A phenylalanine on one of the target's helices sits amid this binding site, with a loop tryptophan, several acidic side chains and a stretch of strand completing the surface. The target is a bacterial polymerase nucleotidyl transferase domain-containing protein, possibly a single domain of it, and the binder is a 121-residue nanobody.

Target sequence: MPQKVQSLLLQYLKEVRKIYGSHLKSVILYGSYARGDYTKDSDIDIMILVDLPDEKLDSYLDSLSELGFQYNVEHDIWIMPIVKNIEHFQYWVSAYPFYRNVHKEGVTLYETA

Starting nanobody: EVKLVESGGGLVQPGGSLRLSCAASGRDFSKLDMGWYRQTPGKQRDLVAGISRKGNIYYGDSVKGRFTISRDNTKNTVYLQMNSLKPEDTAVYYCAAYGPDYETGGFYRYWGQGTQVTVSS

Every structure and binding outcome here comes from prediction, not measurement. Numbering runs sequentially along each chain and follows no antibody scheme.

At the start, binder residues Asp33, Ser52, Tyr58 and Tyr98 surround that phenylalanine, target Phe69. In CDR3, Tyr98 and Arg109 meet target Trp78, while the backbone of Thr104 and Gly105 hydrogen-bonds to the target strand.

## Step 1: Gly99→Ser and Thr104→Val

Together, Gly99→Ser and Thr104→Val in CDR3 leave predicted binding about unchanged. Gly99 grazes target Ser65, and serine finds no lasting partner. Position 104 bonds to target Lys84 through its backbone, which valine does just as threonine does. Binder Arg53 also gains a salt bridge to target Asp62. The starting design remains the current lead.

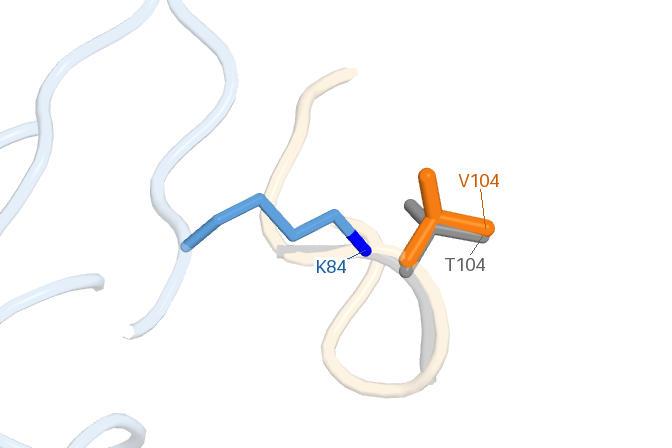
Thr104→Val beside target Lys84, with the old side chain in gray, the new one in orange and the target in blue. Each close-up shows one of several predicted models, with close polar atoms joined by dashes; some don't hold up in repeat predictions, and the text doesn't count them.

## Step 2: Tyr108→Phe

For the Tyr108→Phe variant, predicted binding improves. This CDR3 tyrosine has no stable contact with the target, whereas phenylalanine brushes target Met80. Dropping the hydroxyl may suit that nonpolar neighbor, though so light a contact is a thin explanation. Elsewhere, binder Arg53 pairs with target Asp62 and binder Tyr58 reaches target Gln70. The variant becomes the current lead.

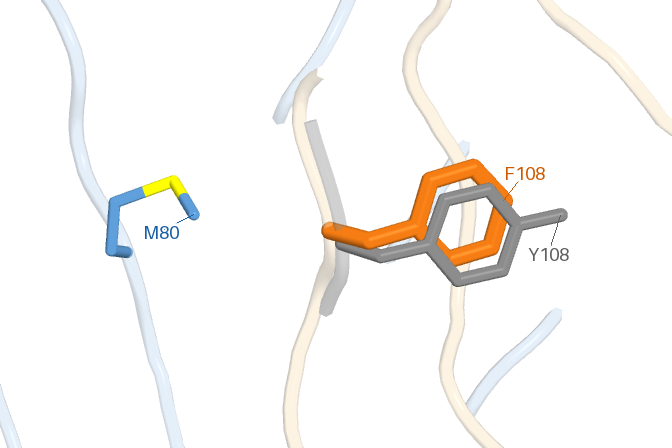
Tyr108→Phe beside target Met80.

## Step 3: Gly50→Thr and Arg109→Trp

The variant with Gly50→Thr and Arg109→Trp is expected to bind less strongly than the current lead. In CDR2, threonine rests against target Phe69 and Val73, where glycine only skims Phe69. In CDR3, tryptophan keeps target Trp78 and adds Phe69 and Asn72, but gives up arginine's salt bridge to target Asp43.

Among other shifts, binder Ser52 loses target Phe69 and binder Tyr37 loses target Trp78. The added bulk may displace existing partners, but neither edit can be blamed alone. Both are dropped.

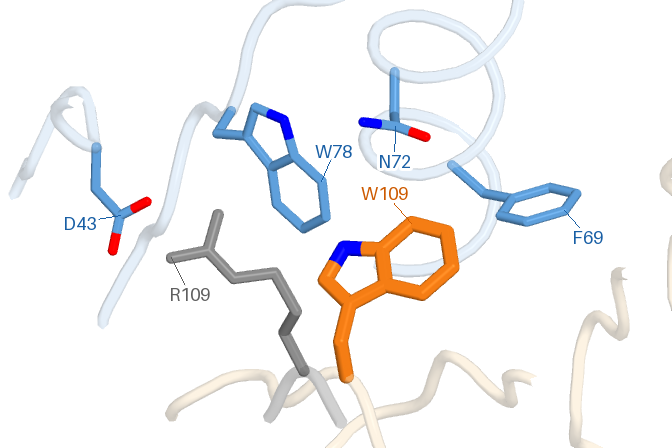
Arg109→Trp among target Asp43, Phe69, Asn72 and Trp78.

## Step 4: Arg109→Asn

Arg109→Asn gives a binder predicted to be on par with the current lead. The shorter, neutral side chain loses the salt bridge to target Asp43, stays against Trp78 and picks up Met80. The salt bridge therefore looks replaceable, perhaps because the new packing compensates. The current lead keeps Arg109.

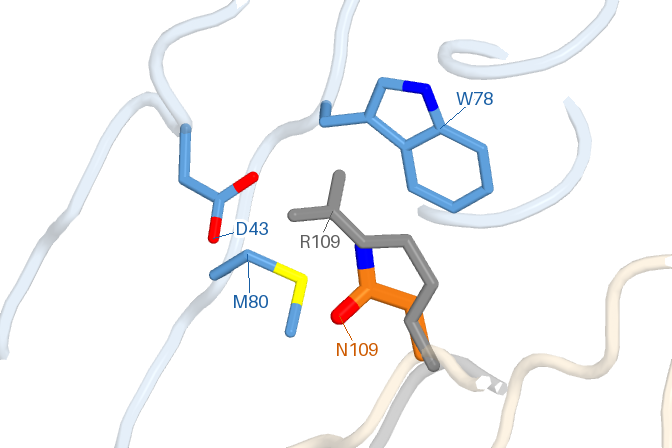
Arg109→Asn with target Asp43, Trp78 and Met80.

## Step 5: Phe108→Leu

Set against the current lead, Phe108→Leu comes out worse in the prediction. Leucine loses the ring's light touch on target Met80, and binder Tyr37 and Trp111 both come away from target Trp78. Those same Trp78 contacts lie outside the edited position, so the ring may act partly by shaping CDR3. Nonpolar character alone seems insufficient here, and Phe108 stays.

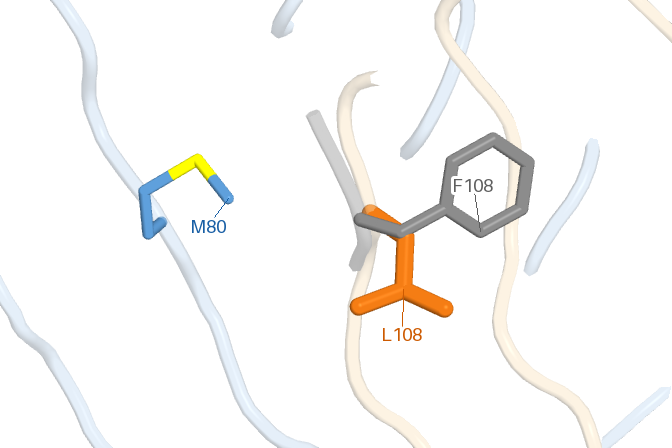
Phe108→Leu beside target Met80.

## Step 6: Met34→Leu

Met34→Leu leaves computed binding essentially where it is. Both versions of this CDR1 residue make only glancing contact with target Phe69, consistent with a conservative swap at a position that usually faces the nanobody core.

Binder Tyr37 trades target Trp78 for a hydrogen bond to Asn72, binder Trp111 leaves Trp78, and binder Tyr58 leaves target Gln70. These shifts also occur in step 5, so they are unlikely to explain that loss by themselves. Met34 is retained.

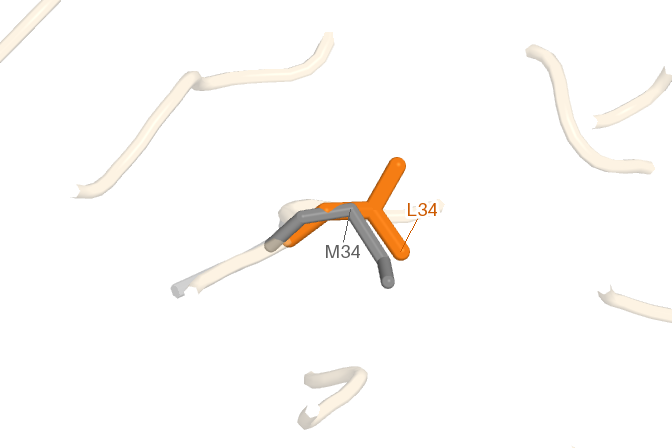
Met34→Leu, with no target residue near enough to be drawn.

## Step 7: Pro100→Ser

With Pro100→Ser in CDR3, modelled binding holds about level. Proline lies against target Ser65. Serine hydrogen-bonds to target Asp62, Ser65 and the backbone of Leu61, and also makes close contact with Leu61. The new bonds may only repay the cost of stripping water from polar groups and losing proline's rigidity. The edit is not carried forward.

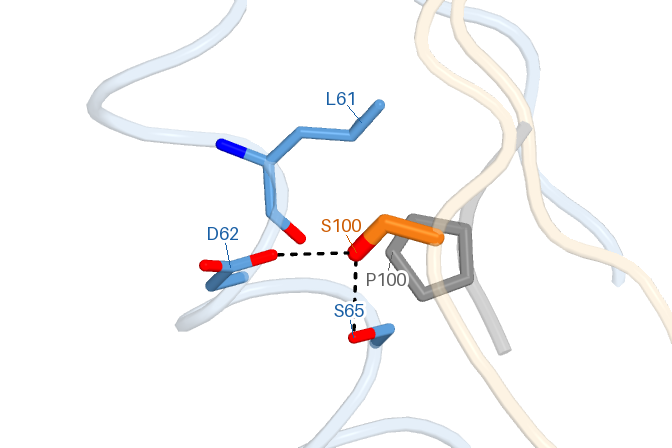
Pro100→Ser with target Leu61, Asp62 and Ser65.

## Step 8: Gly99→Trp

The Gly99→Trp variant is predicted to bind far less strongly. Glycine's faint contact with target Ser65 disappears, and tryptophan settles on nothing in the target. That small change in contacts does not explain so large a loss. Plausibly the loop has no room for a large ring, or needs a backbone shape that is easier for a small residue. Gly99 stays.

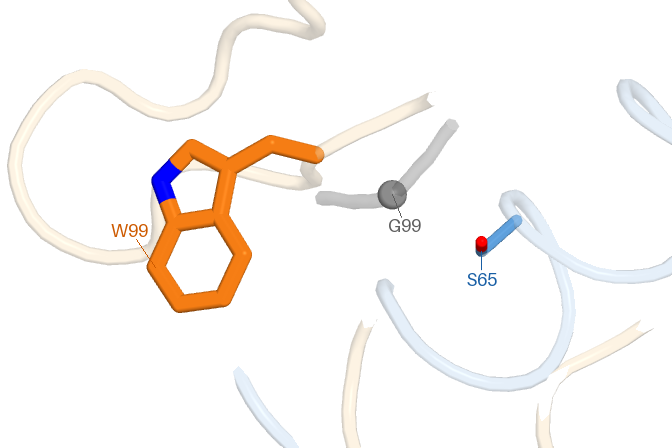
Gly99→Trp near target Ser65.

## Step 9: Tyr98→Leu

Tyr98→Leu makes what is expected to be a poorer binder than the current lead. Tyrosine spans target Phe69 and Trp78, while leucine reaches only Trp78. A broad aromatic face probably bridges these target rings better than a short, branched side chain can. The current lead keeps Tyr98.

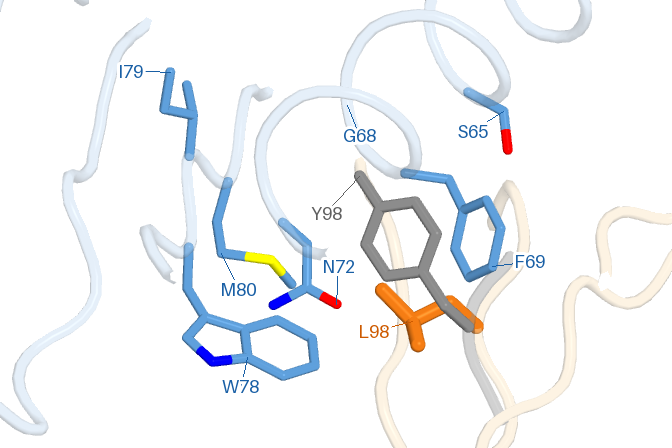
Tyr98→Leu among target residues including Phe69, Asn72, Trp78 and Met80.

## Step 10: Gly99→Leu

Compared with the current lead, Gly99→Leu is computed to be much worse. Leucine gives up the slight contact with target Ser65 and gains no steady partner, and binder Trp111 loses target Trp78. Again the contacts say little. Serine is tolerated here in the paired edit of step 1, whereas leucine and tryptophan are both costly, which suggests a size limit more than a strict need for glycine. The edit is discarded.

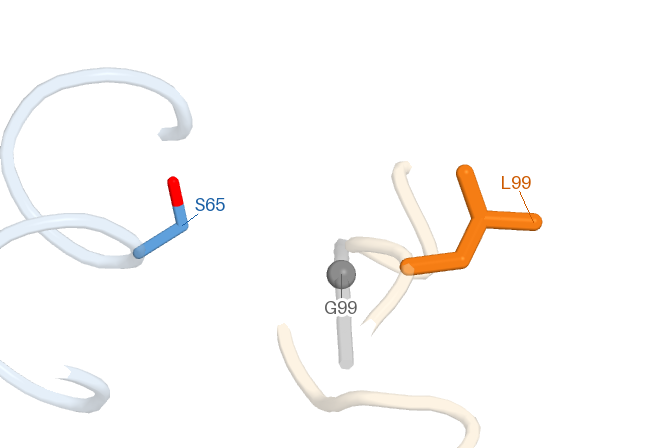
Gly99→Leu near target Ser65.

## Step 11: Tyr98→Ile and Arg109→Met

Tyr98→Ile with Arg109→Met weakens predicted binding. Isoleucine holds target Phe69 but loses Trp78, the reverse of leucine at this position. Methionine remains on target Trp78 but has no charge to offer Asp43. Among the surrounding changes, binder Lys31 replaces Arg53 as the salt-bridge partner of target Asp62.

The result fits the idea that position 98 should reach both target rings, although the effects of the edits cannot be separated. Neither is kept.

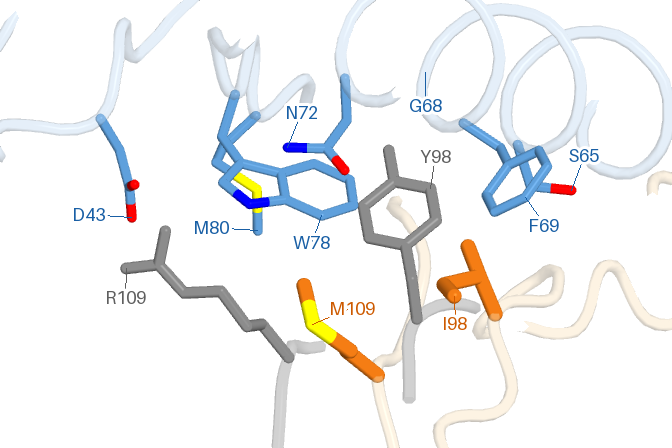
Tyr98→Ile and Arg109→Met among target residues including Asp43, Phe69 and Trp78.

## Step 12: Ser52→Gln and Tyr98→Trp

For the variant with Ser52→Gln and Tyr98→Trp, binding is predicted to improve. In CDR2, glutamine keeps serine's contact with target Phe69 and is long enough to hydrogen-bond to the backbone of target Glu66. Tryptophan spans target Phe69 and Trp78, as tyrosine does, and extends to Val73. Nearby, binder Tyr58 withdraws from target Phe69 and Gln70, and binder Phe107 exchanges target Leu61 for Met80.

Wider coverage of the nonpolar patch and the new backbone bond are both plausible contributors, and no variant isolates either. Both edits join Phe108 in the current lead.

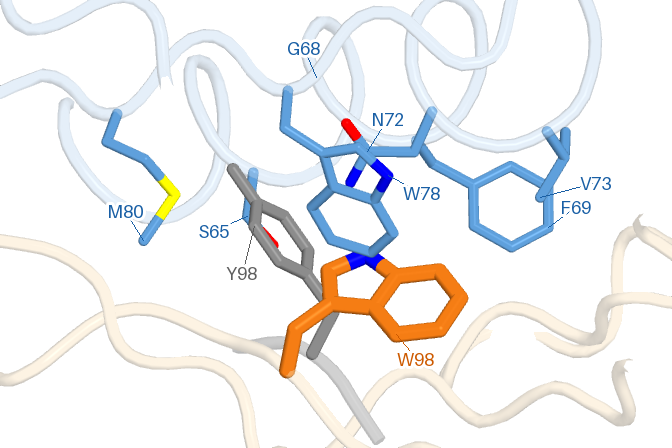
Tyr98→Trp among target residues including Phe69, Asn72, Val73 and Trp78.

## Step 13: Lys54→Leu

The Lys54→Leu variant is expected to bind about as strongly as the current lead. This CDR2 lysine forms a salt bridge with target Glu66, and leucine simply leans on the same residue. Binder Arg53 adds a hydrogen bond to the backbone of target Asp62. Salt bridges open to water often bring little net benefit, which may be the case here. Lys54 remains.

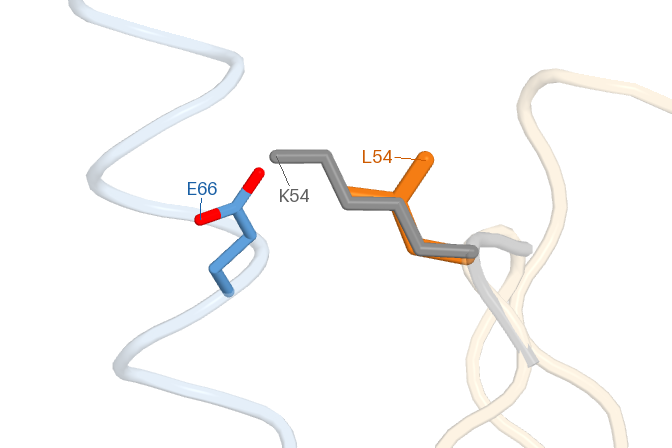
Lys54→Leu beside target Glu66.

## Step 14: Ile51→Pro and Tyr58→Asn

Ile51→Pro and Tyr58→Asn, both in CDR2, yield a far poorer predicted binder than the current lead. Tyrosine sits firmly against target Val73 and Glu74, which asparagine scarcely reaches. Proline makes fuller contact with target Phe69 than isoleucine does, but binder Trp98 loses target Val73 and binder Phe107 moves from target Met80 back to Leu61.

The missing ring could account for the loss. So could proline, which restricts the backbone and removes an amide hydrogen that the fold may need. Both edits are left behind.

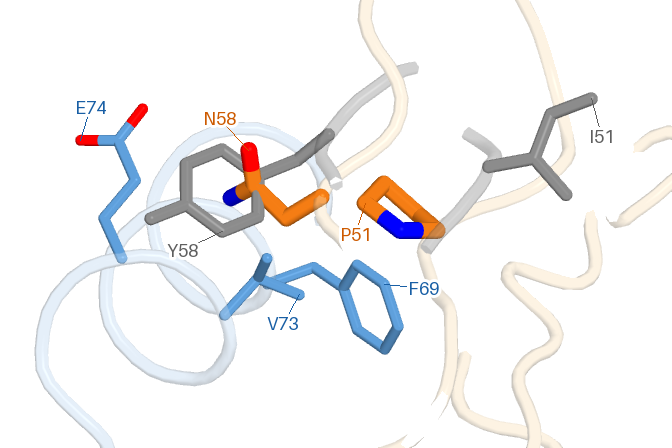
Tyr58→Asn and Ile51→Pro with target Phe69, Val73 and Glu74.

## Step 15: Arg109→Ser

Relative to the current lead, Arg109→Ser is modelled as worse. Serine still touches target Trp78, as binder Trp111 now does too, but the salt bridge to target Asp43 is gone. Unlike asparagine in step 4, serine gains no contact with target Met80. Position 109 may need a suitable partner beyond Trp78, though the two edits are made on different leads. Arg109 stays.

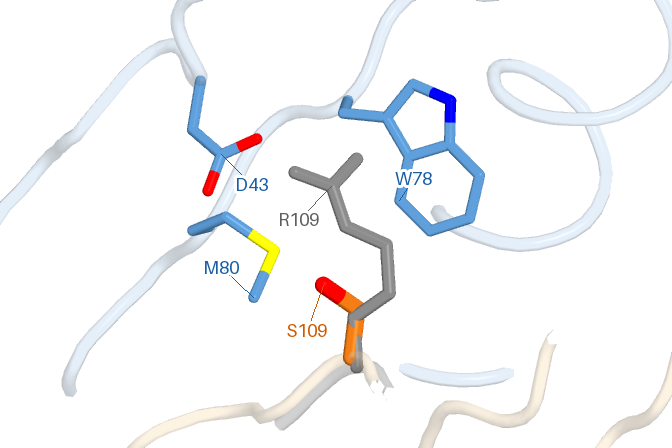
Arg109→Ser with target Asp43, Trp78 and Met80.

## Step 16: Asp33→Asn

Asp33→Asn in CDR1 strengthens predicted binding. Aspartate hydrogen-bonds to target Ser65 and rests on Phe69. Asparagine preserves both and adds a bond to the Ser65 backbone, as suits an amide that can donate hydrogen bonds where a carboxylate only accepts them.

The edit also removes a negative charge facing an acidic helix. That may help explain the new salt bridges from binder Lys31 to target Asp62 and from binder Arg53 to target Glu66, against which binder Gln52 now also packs. The edit is kept.

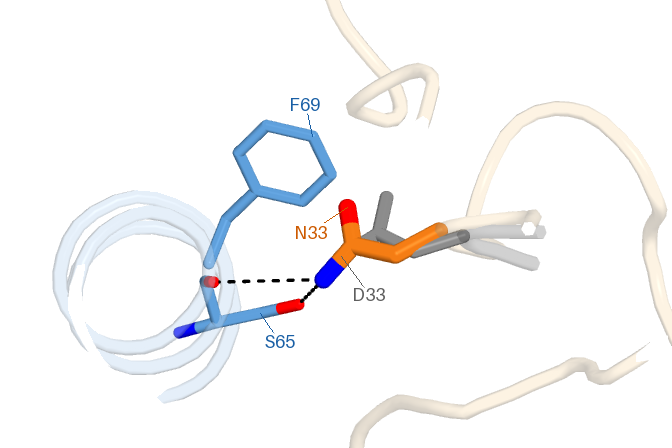
Asp33→Asn with target Ser65 and Phe69.

## The resulting design

The best design overall carries Asp33→Asn, Ser52→Gln, Tyr98→Trp and Tyr108→Phe. It is predicted to bind far better than the starting nanobody, and its interface is modelled with confidence.

Final sequence: EVKLVESGGGLVQPGGSLRLSCAASGRDFSKLNMGWYRQTPGKQRDLVAGIQRKGNIYYGDSVKGRFTISRDNTKNTVYLQMNSLKPEDTAVYYCAAWGPDYETGGFFRYWGQGTQVTVSS

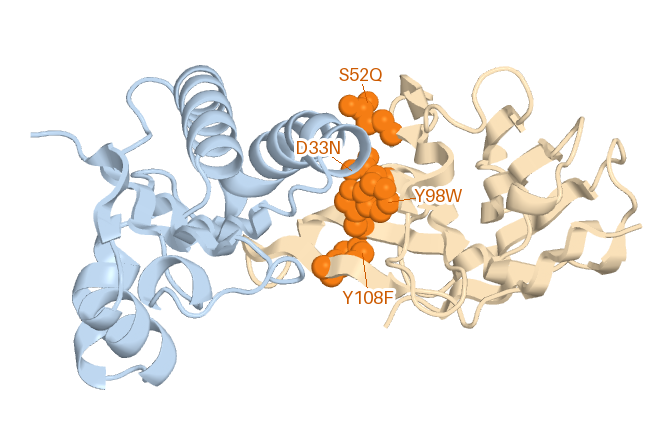
The whole final complex, with the target in pale blue, the binder in pale orange and the side chains that differ from the start as orange spheres.

## What this target wants

The predictions favor a large aromatic at binder position 98 that spans target Phe69 and Trp78, with binder Tyr58 covering target Val73 and Glu74. Along the helix, they favor neutral amides that reach the target backbone: Asn33, and Gln52 as tested alongside Trp98. Binder Lys31, Arg53 and Lys54 complement the acidic target Asp62 and Glu66, although the charge at 54 appears optional.

In CDR3, Tyr102 and Phe107 lie against the helix, and the backbone at 104, 105 and 107 bonds to the target strand. Of these positions, only 104 is varied, and it accepts valine. Phenylalanine is preferred over tyrosine or leucine at 108. At 109, arginine links target Asp43 and Trp78, and asparagine is a comparable alternative where tested.

The predictions disfavor bulk at binder position 99, aliphatic replacements at 98, serine at 109, Thr50 combined with Trp109, and Pro51 combined with Asn58. Added contacts alone are a poor guide, since the hydrogen bonds of Ser100 bring no predicted gain.